Mutational analysis of an antibody Fv against a DUF192 domain-containing protein

The starting design is an antibody Fv that sits with both chains against a DUF192 domain-containing protein from a Gammaproteobacteria bacterium. All structures and changes in binding described here are computed predictions, not measurements.

Target sequence: MTAVNYKKSMKITEINISGYIINAEVADSPASHLQGLMNRTKLPWSSGMLFVYPTPYRISLWMKNTPIPLSVAFINNNRQIIHITDMQPKTTTIHRSPTPAKYALEVNEGWYDKYHIKAGDTVRFIRKMQ

Starting design: VH: EVQLQQPGPVLVKPGPSVKISCKASGFTLTYSFVHWVKQSHGKSLEWIGLVEFYDGDAYYNQQFKGKATLTVDTSSSTAYMDLNSLTSEDSAVYYCTRNYPFILLFDVWGTGTTVTVSS VL: QIVLTQSPALMAASPGEKVTITCSVSSSSDDYDNHWYQQKSETSPKPWIYGTSNLYSGVPVRFSGSGSGTSYSLTISSMEAEDAATYYCQQNSIKSSTFGGGTKLEIK

In silico complex, binder last:
Amino acid sequence: MTAVNYKKSMKITEINISGYIINAEVADSPASHLQGLMNRTKLPWSSGMLFVYPTPYRISLWMKNTPIPLSVAFINNNRQIIHITDMQPKTTTIHRSPTPAKYALEVNEGWYDKYHIKAGDTVRFIRKMQ
Amino acid sequence: EVQLQQPGPVLVKPGPSVKISCKASGFTLTYSFVHWVKQSHGKSLEWIGLVEFYDGDAYYNQQFKGKATLTVDTSSSTAYMDLNSLTSEDSAVYYCTRNYPFILLFDVWGTGTTVTVSS
Amino acid sequence: QIVLTQSPALMAASPGEKVTITCSVSSSSDDYDNHWYQQKSETSPKPWIYGTSNLYSGVPVRFSGSGSGTSYSLTISSMEAEDAATYYCQQNSIKSSTFGGGTKLEIK
């Protein structure tokens, strides 16, 4: 028997916001939280990254080494969007949840605006068939 | 056990520099920020700066720019602080610490290195 | 240049007394967390309260934290001898940090 270390392939979750779908890579470890979307030169329009934290907290994010423009939604433990902001590429400006959040969902800049998604909207995580 | 190991006390003369190590034991610093903190005798804590272990980028308290240089050696899981142009005002205990992920809490502290700059 | 002013700098309390230590921040910034550390003589600081009000693992429930904006506090509901220490507040962000001057708490 040979144990091959292929593990830690990035999980994907499907997220529904007001009927619009994002397929998000899941960042739920210290390593994936630091990495985020660093060094990504392209992100498909309907793709994103969902940051998942062990407990609600005022999350701080930056765009260090992140070359594409993003928008982030901070999402509380009840899966409601608290706040949405745009983040400029390759900056170390700190973008912060105004109140405790359990999740942050990064998408291409303009995605939330295009679909008129705003604070108060509910985020639904959809189980994906393998 | 999770520890940050620092050298014991050092006695140095004014003028030259000193390099203080901070080595992780029982965990890895790879995805951590390592911070350095000065505590002068009988005084409060002063934040010197941080270094990202991943890429070696450093950020400094303005008061310590030019005084301190923060570096990392990823192969040995060790962070370093160089203090240059030593004067008696640099006599203090120097701690390294790391921040806890996402909440940015300094959760693991080094044992501290006492630097004494003799006149 | 954020300045943290802790009050009082030095105090003593009898066993069973309520203790309140305050931390004033010179200007409000939404970029910072407020944390508290306990330091006993000749030891490294220990994390104590994080994110204003969350007790770190192993901290007795007689401790609590509160505050927002420019005013934060650490409270001990009933002083015990083991609580004698110096307490530091901190404002911390991804790229920078500032500590208060400390409050030395002694047992009477």
């Amino acid at each position: 028997m040979t144990a091959v270390n292929y593990k830690k392939s990035m999980k994907i979750t499907e997220i529904n916001i007001s009927g619009y779908i994002i397929n998000a890579e899941v960042a739920d470890s210290p390593a994936s939280h630091l990495q985020g979307l660093m060094n990504r030169t392209k992100l498909p329009w309907s793709s994103g990254m969902l940051f998942v934290y062990p407990t609600p907290y005022r999350i701080s994010l930056w765009m260090k080494n992140t070359p594409i423009p993003l928008s982030v939604a901070f999402i509380n433990n009840n899966r409601q969007i608290i706040h949405i902001t745009d983040m400029q590429p390759k900056t170390t400006t700190i973008h912060r949840s105004p109140t405790p959040a359990k999740y942050a969902l990064e998408v291409n800049e303009g995605w939330y605006d295009k679909y008129h998604i705003k604070a108060g909207d509910t985020v639904r995580f959809i189980r994906k068939m393998q | 056990e999770v520890q940050l190991q620092q050298p014991g006390p050092v006695l140095v003369k004014p003028g030259p520099s000193v390099k203080i190590s901070c080595k992780a034991s029982g965990f890895t610093l790879t995805y951590s920020f390592v911070h350095w903190v000065k505590q002068s005798h009988g005084k409060s804590l002063e934040w010197i700066g941080l270094v990202e272990f991943y890429d070696g980028d450093a950020y400094y308290n303005q008061q310590f720019k030019g005084k301190a240089t923060l570096t990392v050696d990823t192969s040995s899981s060790t962070a370093y602080m160089d203090l240059n142009s030593l004067t008696s005002e640099d006599s203090a205990v120097y701690y390294c610490t790391r921040n806890y992920p996402f909440i940015l809490l300094f959760d693991v502290w080094g044992t501290g290195t006492t630097v004494t700059v003799s006149s | 240049q954020i300045v943290l002013t802790q009050s009082p700098a030095l105090m003593a309390a009898s066993p069973g007394e309520k203790v309140t230590i305050t931390c004033s921040v010179s200007s409000s910034s939404d970029d910072y967390d407020n944390h508290w550390y306990q330091q006993k003589s000749e030891t490294s600081p220990k994390p104590w309260i994080y994110g204003t009000s969350n007790l770190y693992s192993g901290v007795p429930v007689r401790f609590s934290g509160s505050g927002s904006g420019t005013s934060y506090s650490l409270t001990i509901s009933s002083m015990e001898a083991e609580d004698a220490a110096t307490y530091y507040c901190q404002q911390n962000s991804i790229k920078s940090s500032t500590f208060g001057g400390g409050t030395k708490l002694e047992i009477k």

Numbering is sequential along each chain. The heavy chain covers the target's helical P30, A31 and L34, rests on W62, and surrounds K64 with acidic residues. Both chains meet target Y57, while the light chain also engages R58, R96 and the surface around W62. Each variant is made from the baseline, the best design so far.

1. Bearing E to I at heavy-chain position 52, the binder is predicted to bind more strongly. This CDR-H2 residue gives up a salt bridge to target K64 but still packs against W62 and K64. A nonpolar side chain probably suits the indole and the lysine's aliphatic stem, with heavy-chain D55 and D57 left to pair the charge. The variant becomes the baseline.

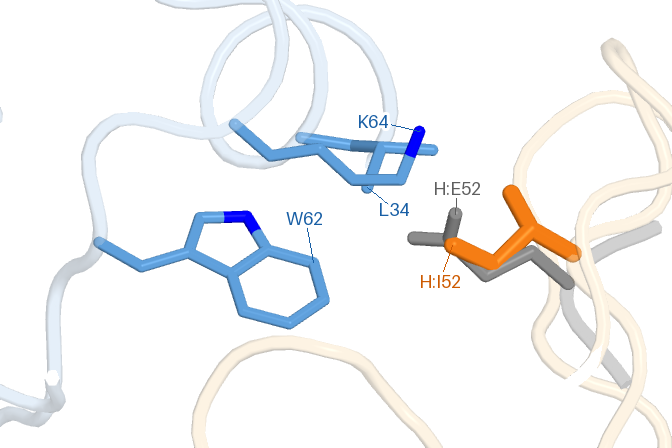
Heavy-chain E to I at 52 near target L34, W62 and K64, with the old side chain gray, the new one orange and target residues blue. Each close-up shows one of several predicted models, with close polar atoms joined by dashes; the text goes by what most predictions agree on, which may be fewer bonds.

2. If I to F at heavy-chain position 103 and S to K at light-chain position 93 are tested together, the variant should come out behind the baseline. F103 only grazes target Y57, where isoleucine packs, and K93 finds no lasting partner. The pose shifts, drawing heavy-chain F102 from target Y53 toward S60 and W62. Neither mutation is kept.

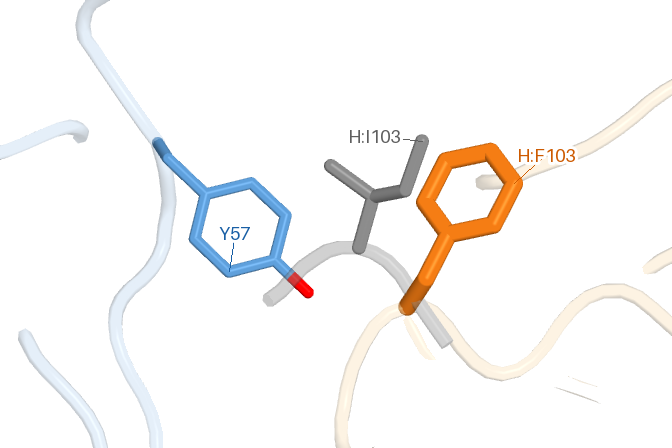
Heavy-chain I to F at 103, with target Y57.

3. When F to L at heavy-chain position 33 and I to R at heavy-chain position 52 are introduced, predicted binding is greatly weakened. Both positions lose target W62: L33 merely brushes L34, and R52 turns toward L34 and M38. The salt bridge from heavy-chain D55 to target K64 also disappears. Uncovering the tryptophan is a plausible cost, and the pair is discarded.

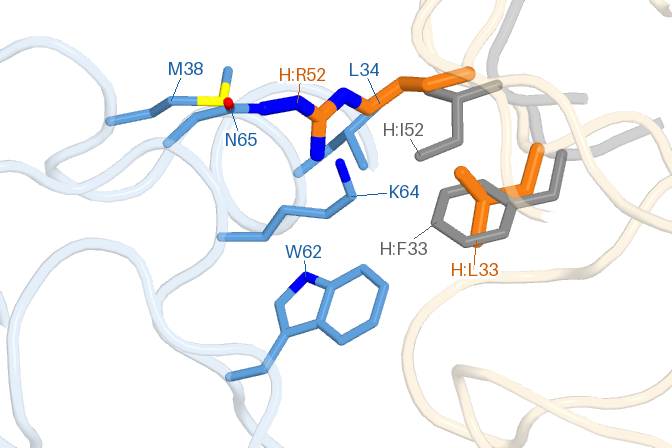
Heavy-chain F to L at 33 and I to R at 52, with target L34, M38, W62, K64 and N65.

4. As for I to R at heavy-chain position 103, the modelled binder ends up binding about as well as before. Arginine still packs on target Y57 and makes a backbone hydrogen bond to it, so its long stem apparently stands in for isoleucine. The baseline is unchanged.

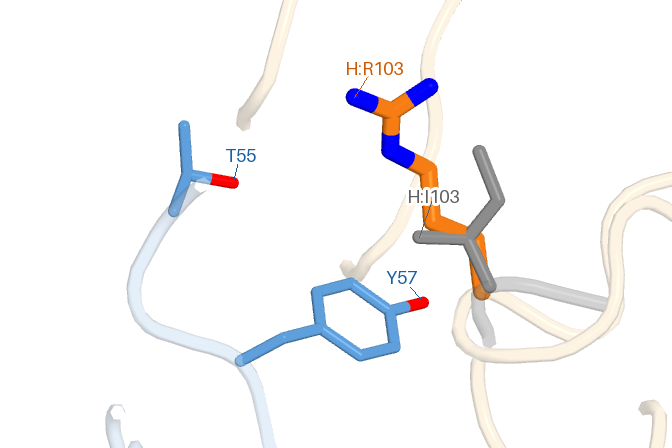
Heavy-chain I to R at 103, with target T55 and Y57.

5. D to W at heavy-chain position 57 yields a much looser binder in the prediction. Tryptophan lies against target W62 and K64 but forfeits the salt bridge to K64, and heavy-chain Y59 loses W62. Charge pairing appears to matter more here than added surface, and aspartate stays.

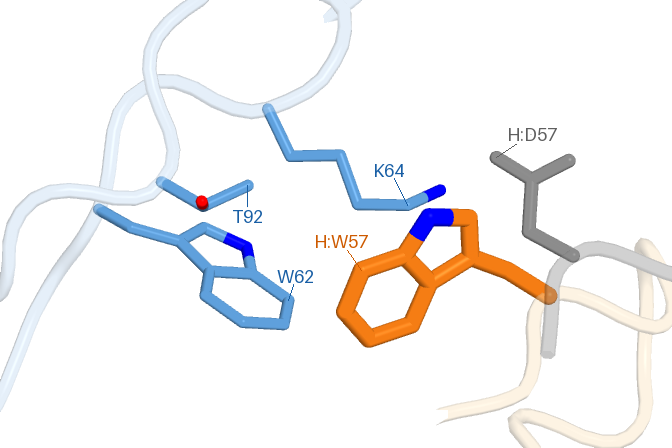
Heavy-chain D to W at 57, with target W62, K64 and T92.

6. Y to W at heavy-chain position 100 with I to M at heavy-chain position 103 leaves the computed hold on the target looser. W100 meets target P30 just as tyrosine does, but M103 scarcely reaches target Y57, and heavy-chain F102 loses that ring too. Poorer coverage of Y57 may be responsible. Both mutations are dropped.

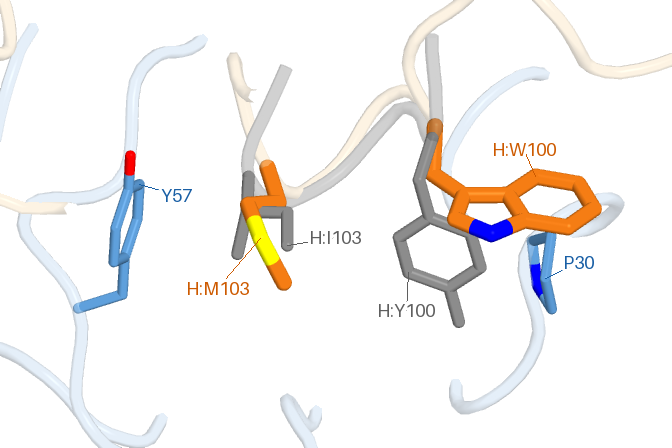
Heavy-chain Y to W at 100 and I to M at 103, with target P30 and Y57.

7. Bearing N to F at light-chain position 34 and K to I at light-chain position 95, the binder is expected to bind less strongly. I95 retains target W62 but cannot reproduce the lysine's hydrogen bonds to T92. Position 34 has no persistent target contact before or after. The contacts do not settle which mutation is costly, and the baseline stands.

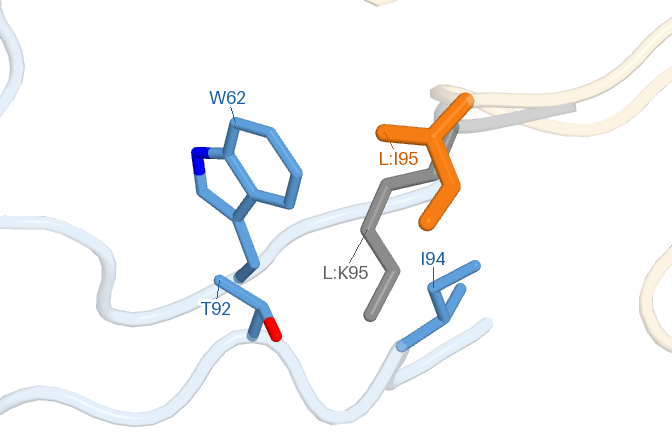
Light-chain K to I at 95, with target W62, T92 and I94.

8. If D to E at light-chain position 31 is tested, it should come out far behind the baseline. The backbone hydrogen bonds from light-chain positions 30 to 32 to target R96 are lost, although light-chain D30 gains a salt bridge to it. Since the charge is conserved, a rearranged CDR-L1 is the likelier cause. The mutation is not retained.

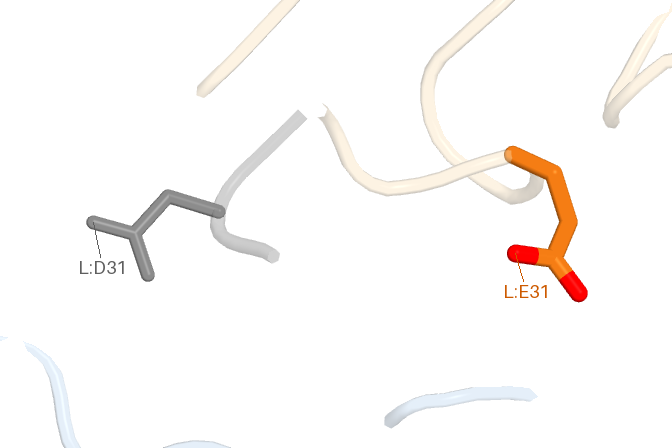
Light-chain D to E at 31, with the old binder laid onto the new pose and no target residue close enough to draw.

9. When I to A at light-chain position 94 is introduced, predicted binding is sharply weakened. Alanine still touches target W62 and I94 but falls short of S60 and L61. The pose shifts, with heavy-chain F102 leaving target Y53 for this underfilled patch. The position seems to need bulk, and isoleucine remains.

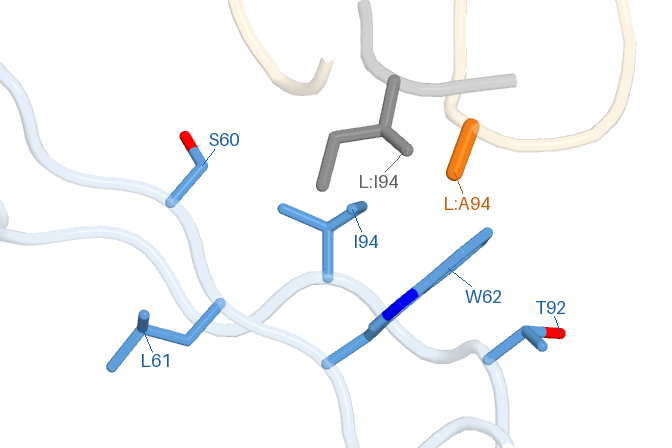
Light-chain I to A at 94, with target S60, L61, W62, T92 and I94.

10. As for D to E at heavy-chain position 55 with I to L at light-chain position 94, predicted binding ends up about the same. E55 preserves the salt bridge to target K64 and adds a hydrogen bond to N65. Leucine covers target S60, L61, W62 and I94 as isoleucine does. These conservative exchanges appear tolerated but are not adopted.

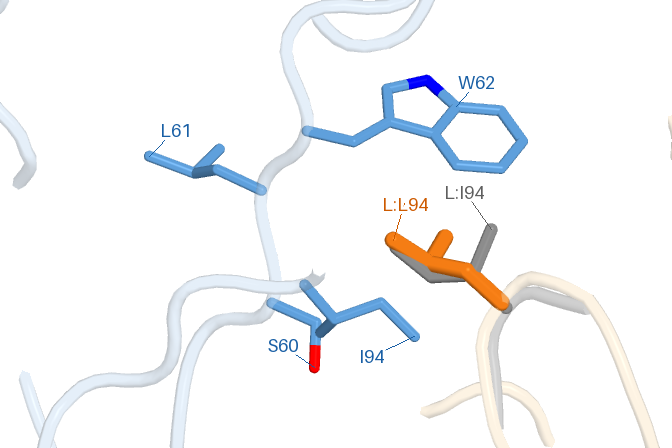
Light-chain I to L at 94, with target S60, L61, W62 and I94.

11. D to L at light-chain position 31 with K to I at light-chain position 95 yields a tighter binder in the model. L31 gains nonpolar contact with target I94, I95 stays on W62 while giving up T92, and heavy-chain F102 picks up target I59. Because I95 also appears in the weaker variant 7, leucine may supply the gain, though neither mutation is tested alone. Both enter the baseline.

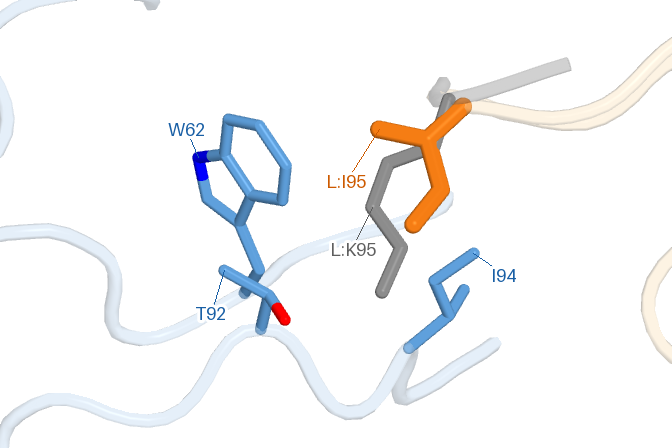
Light-chain K to I at 95, with target W62, T92 and I94.

12. L to K at light-chain position 31 with D to E at light-chain position 33 leaves the predicted hold far looser. K31 abandons target I94 and lies near R96, a like charge. E33 keeps the aspartate's bonds to target Y57 and R96, but heavy-chain F102 loses Y57 and I59. Lysine is the more obvious suspect, without being isolated. Neither mutation is kept.

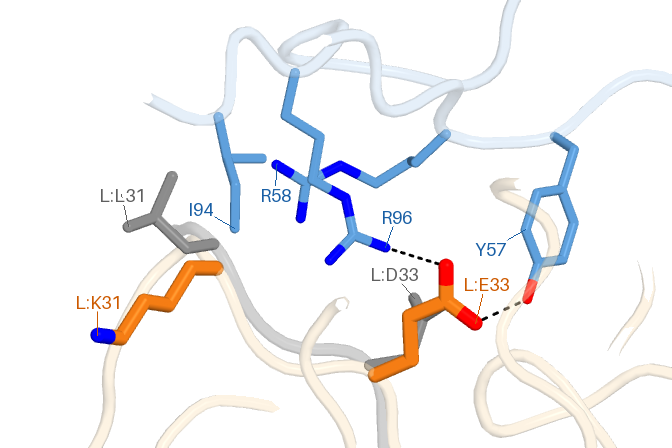
Light-chain L to K at 31 and D to E at 33, with target Y57, R58, I94 and R96.

13. Bearing D to R at heavy-chain position 57 and G to Y at light-chain position 51, the binder is predicted to bind far less strongly. No reliable pose emerges, so the new contacts are unknown. Arginine might repel target K64, the aspartate's partner, and tyrosine might crowd target Y57, which glycine lightly touches. The pair is rejected.

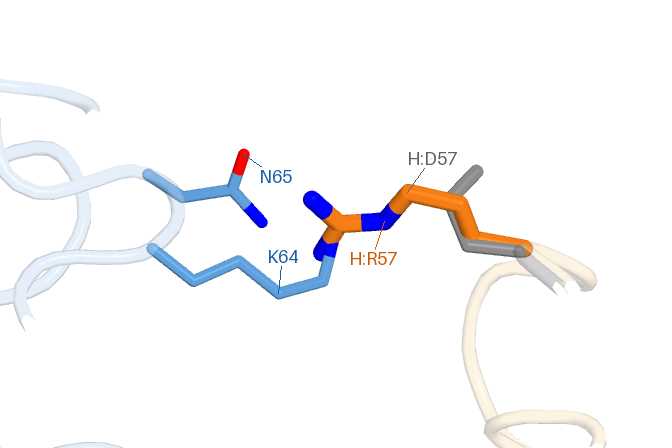
Heavy-chain D to R at 57, laid onto the earlier design's pose, with target K64 and N65.

14. If D to G at heavy-chain position 55 and H to S at light-chain position 35 are tested, the variant should fall far behind the baseline. Glycine removes a salt bridge to target K64, serine loses a marginal contact with target Y57, and heavy-chain F102 slips off Y57 and I59. Either mutation could contribute, and the baseline holds.

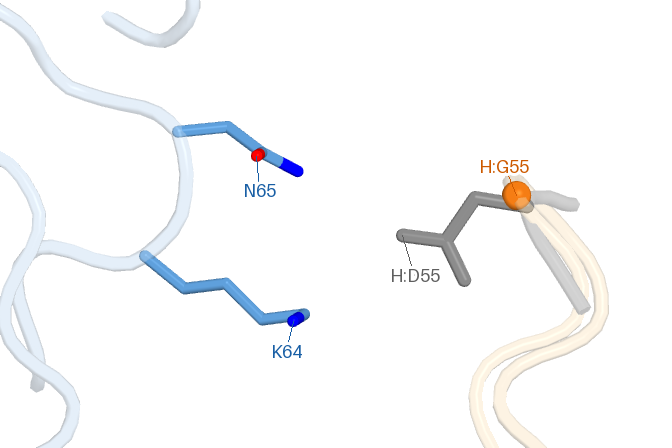
Heavy-chain D to G at 55, with target K64 and N65.

15. When P to L at heavy-chain position 101 and I to R at heavy-chain position 103 are introduced, predicted binding is improved. Proline only skims target P30, whereas leucine packs against L34. R103 keeps its contacts with target Y57 and adds a hydrogen bond to T55. Arginine alone is neutral in variant 4, suggesting that leucine or the combination matters. Both are carried forward.

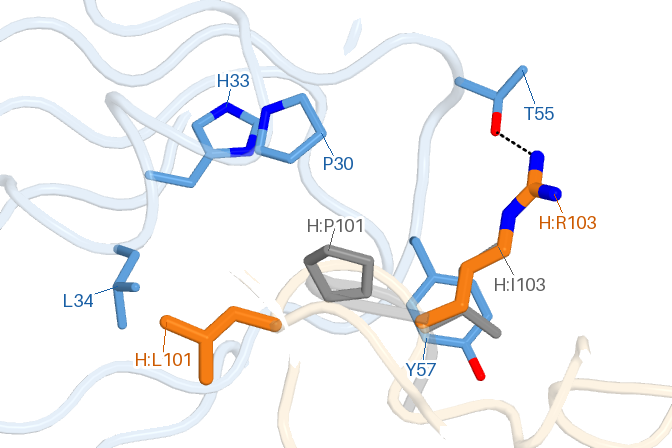
Heavy-chain P to L at 101 and I to R at 103, with target P30, H33, L34, T55 and Y57.

16. As for Y to R at heavy-chain position 59, the modelled binder ends up binding worse. Tyrosine lightly touches target W62, K64 and T92, and arginine only T92. Heavy-chain Y100, L101 and F102 lose target P30, L34 and I59, respectively, which the local change does not readily explain. Tyrosine is retained.

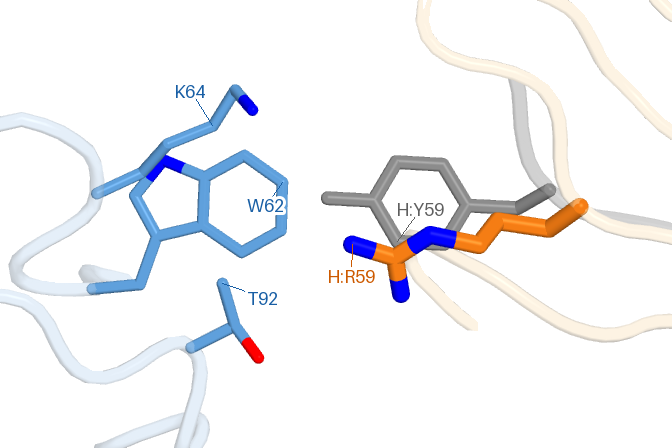
Heavy-chain Y to R at 59, with target W62, K64 and T92.

The best design overall is variant 15, carrying heavy-chain I52, L101 and R103 and light-chain L31 and I95. Its interface is confidently modelled, and it is predicted to bind far better than the starting design.

Final design: VH: EVQLQQPGPVLVKPGPSVKISCKASGFTLTYSFVHWVKQSHGKSLEWIGLVIFYDGDAYYNQQFKGKATLTVDTSSSTAYMDLNSLTSEDSAVYYCTRNYLFRLLFDVWGTGTTVTVSS VL: QIVLTQSPALMAASPGEKVTITCSVSSSSDLYDNHWYQQKSETSPKPWIYGTSNLYSGVPVRFSGSGSGTSYSLTISSMEAEDAATYYCQQNSIISSTFGGGTKLEIK

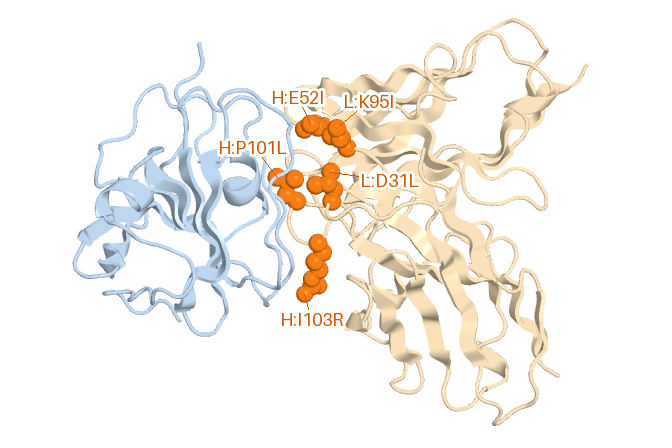
The final complex, with the target pale blue, the binder pale orange and side chains that differ from the start as orange spheres.

The predictions favor nonpolar coverage of target L34, W62 and I94, supplied by aromatic heavy-chain F33 and by branched aliphatic residues at heavy-chain 52 and 101 and light-chain 31, 94 and 95. Target Y57 is best kept enclosed by heavy-chain F102, isoleucine or arginine at heavy-chain 103, and light-chain D33 and Y50. Acidic residues are favored at heavy-chain 55 and 57 for target K64, and at light-chain 30 and 33 for R58 and R96. The changes to avoid, some seen only in pairs, are removing the acids at heavy-chain 55 or 57, placing positive charges near target K64 or R96, shrinking light-chain 94, enlarging light-chain G51, and putting glutamate at light-chain 31.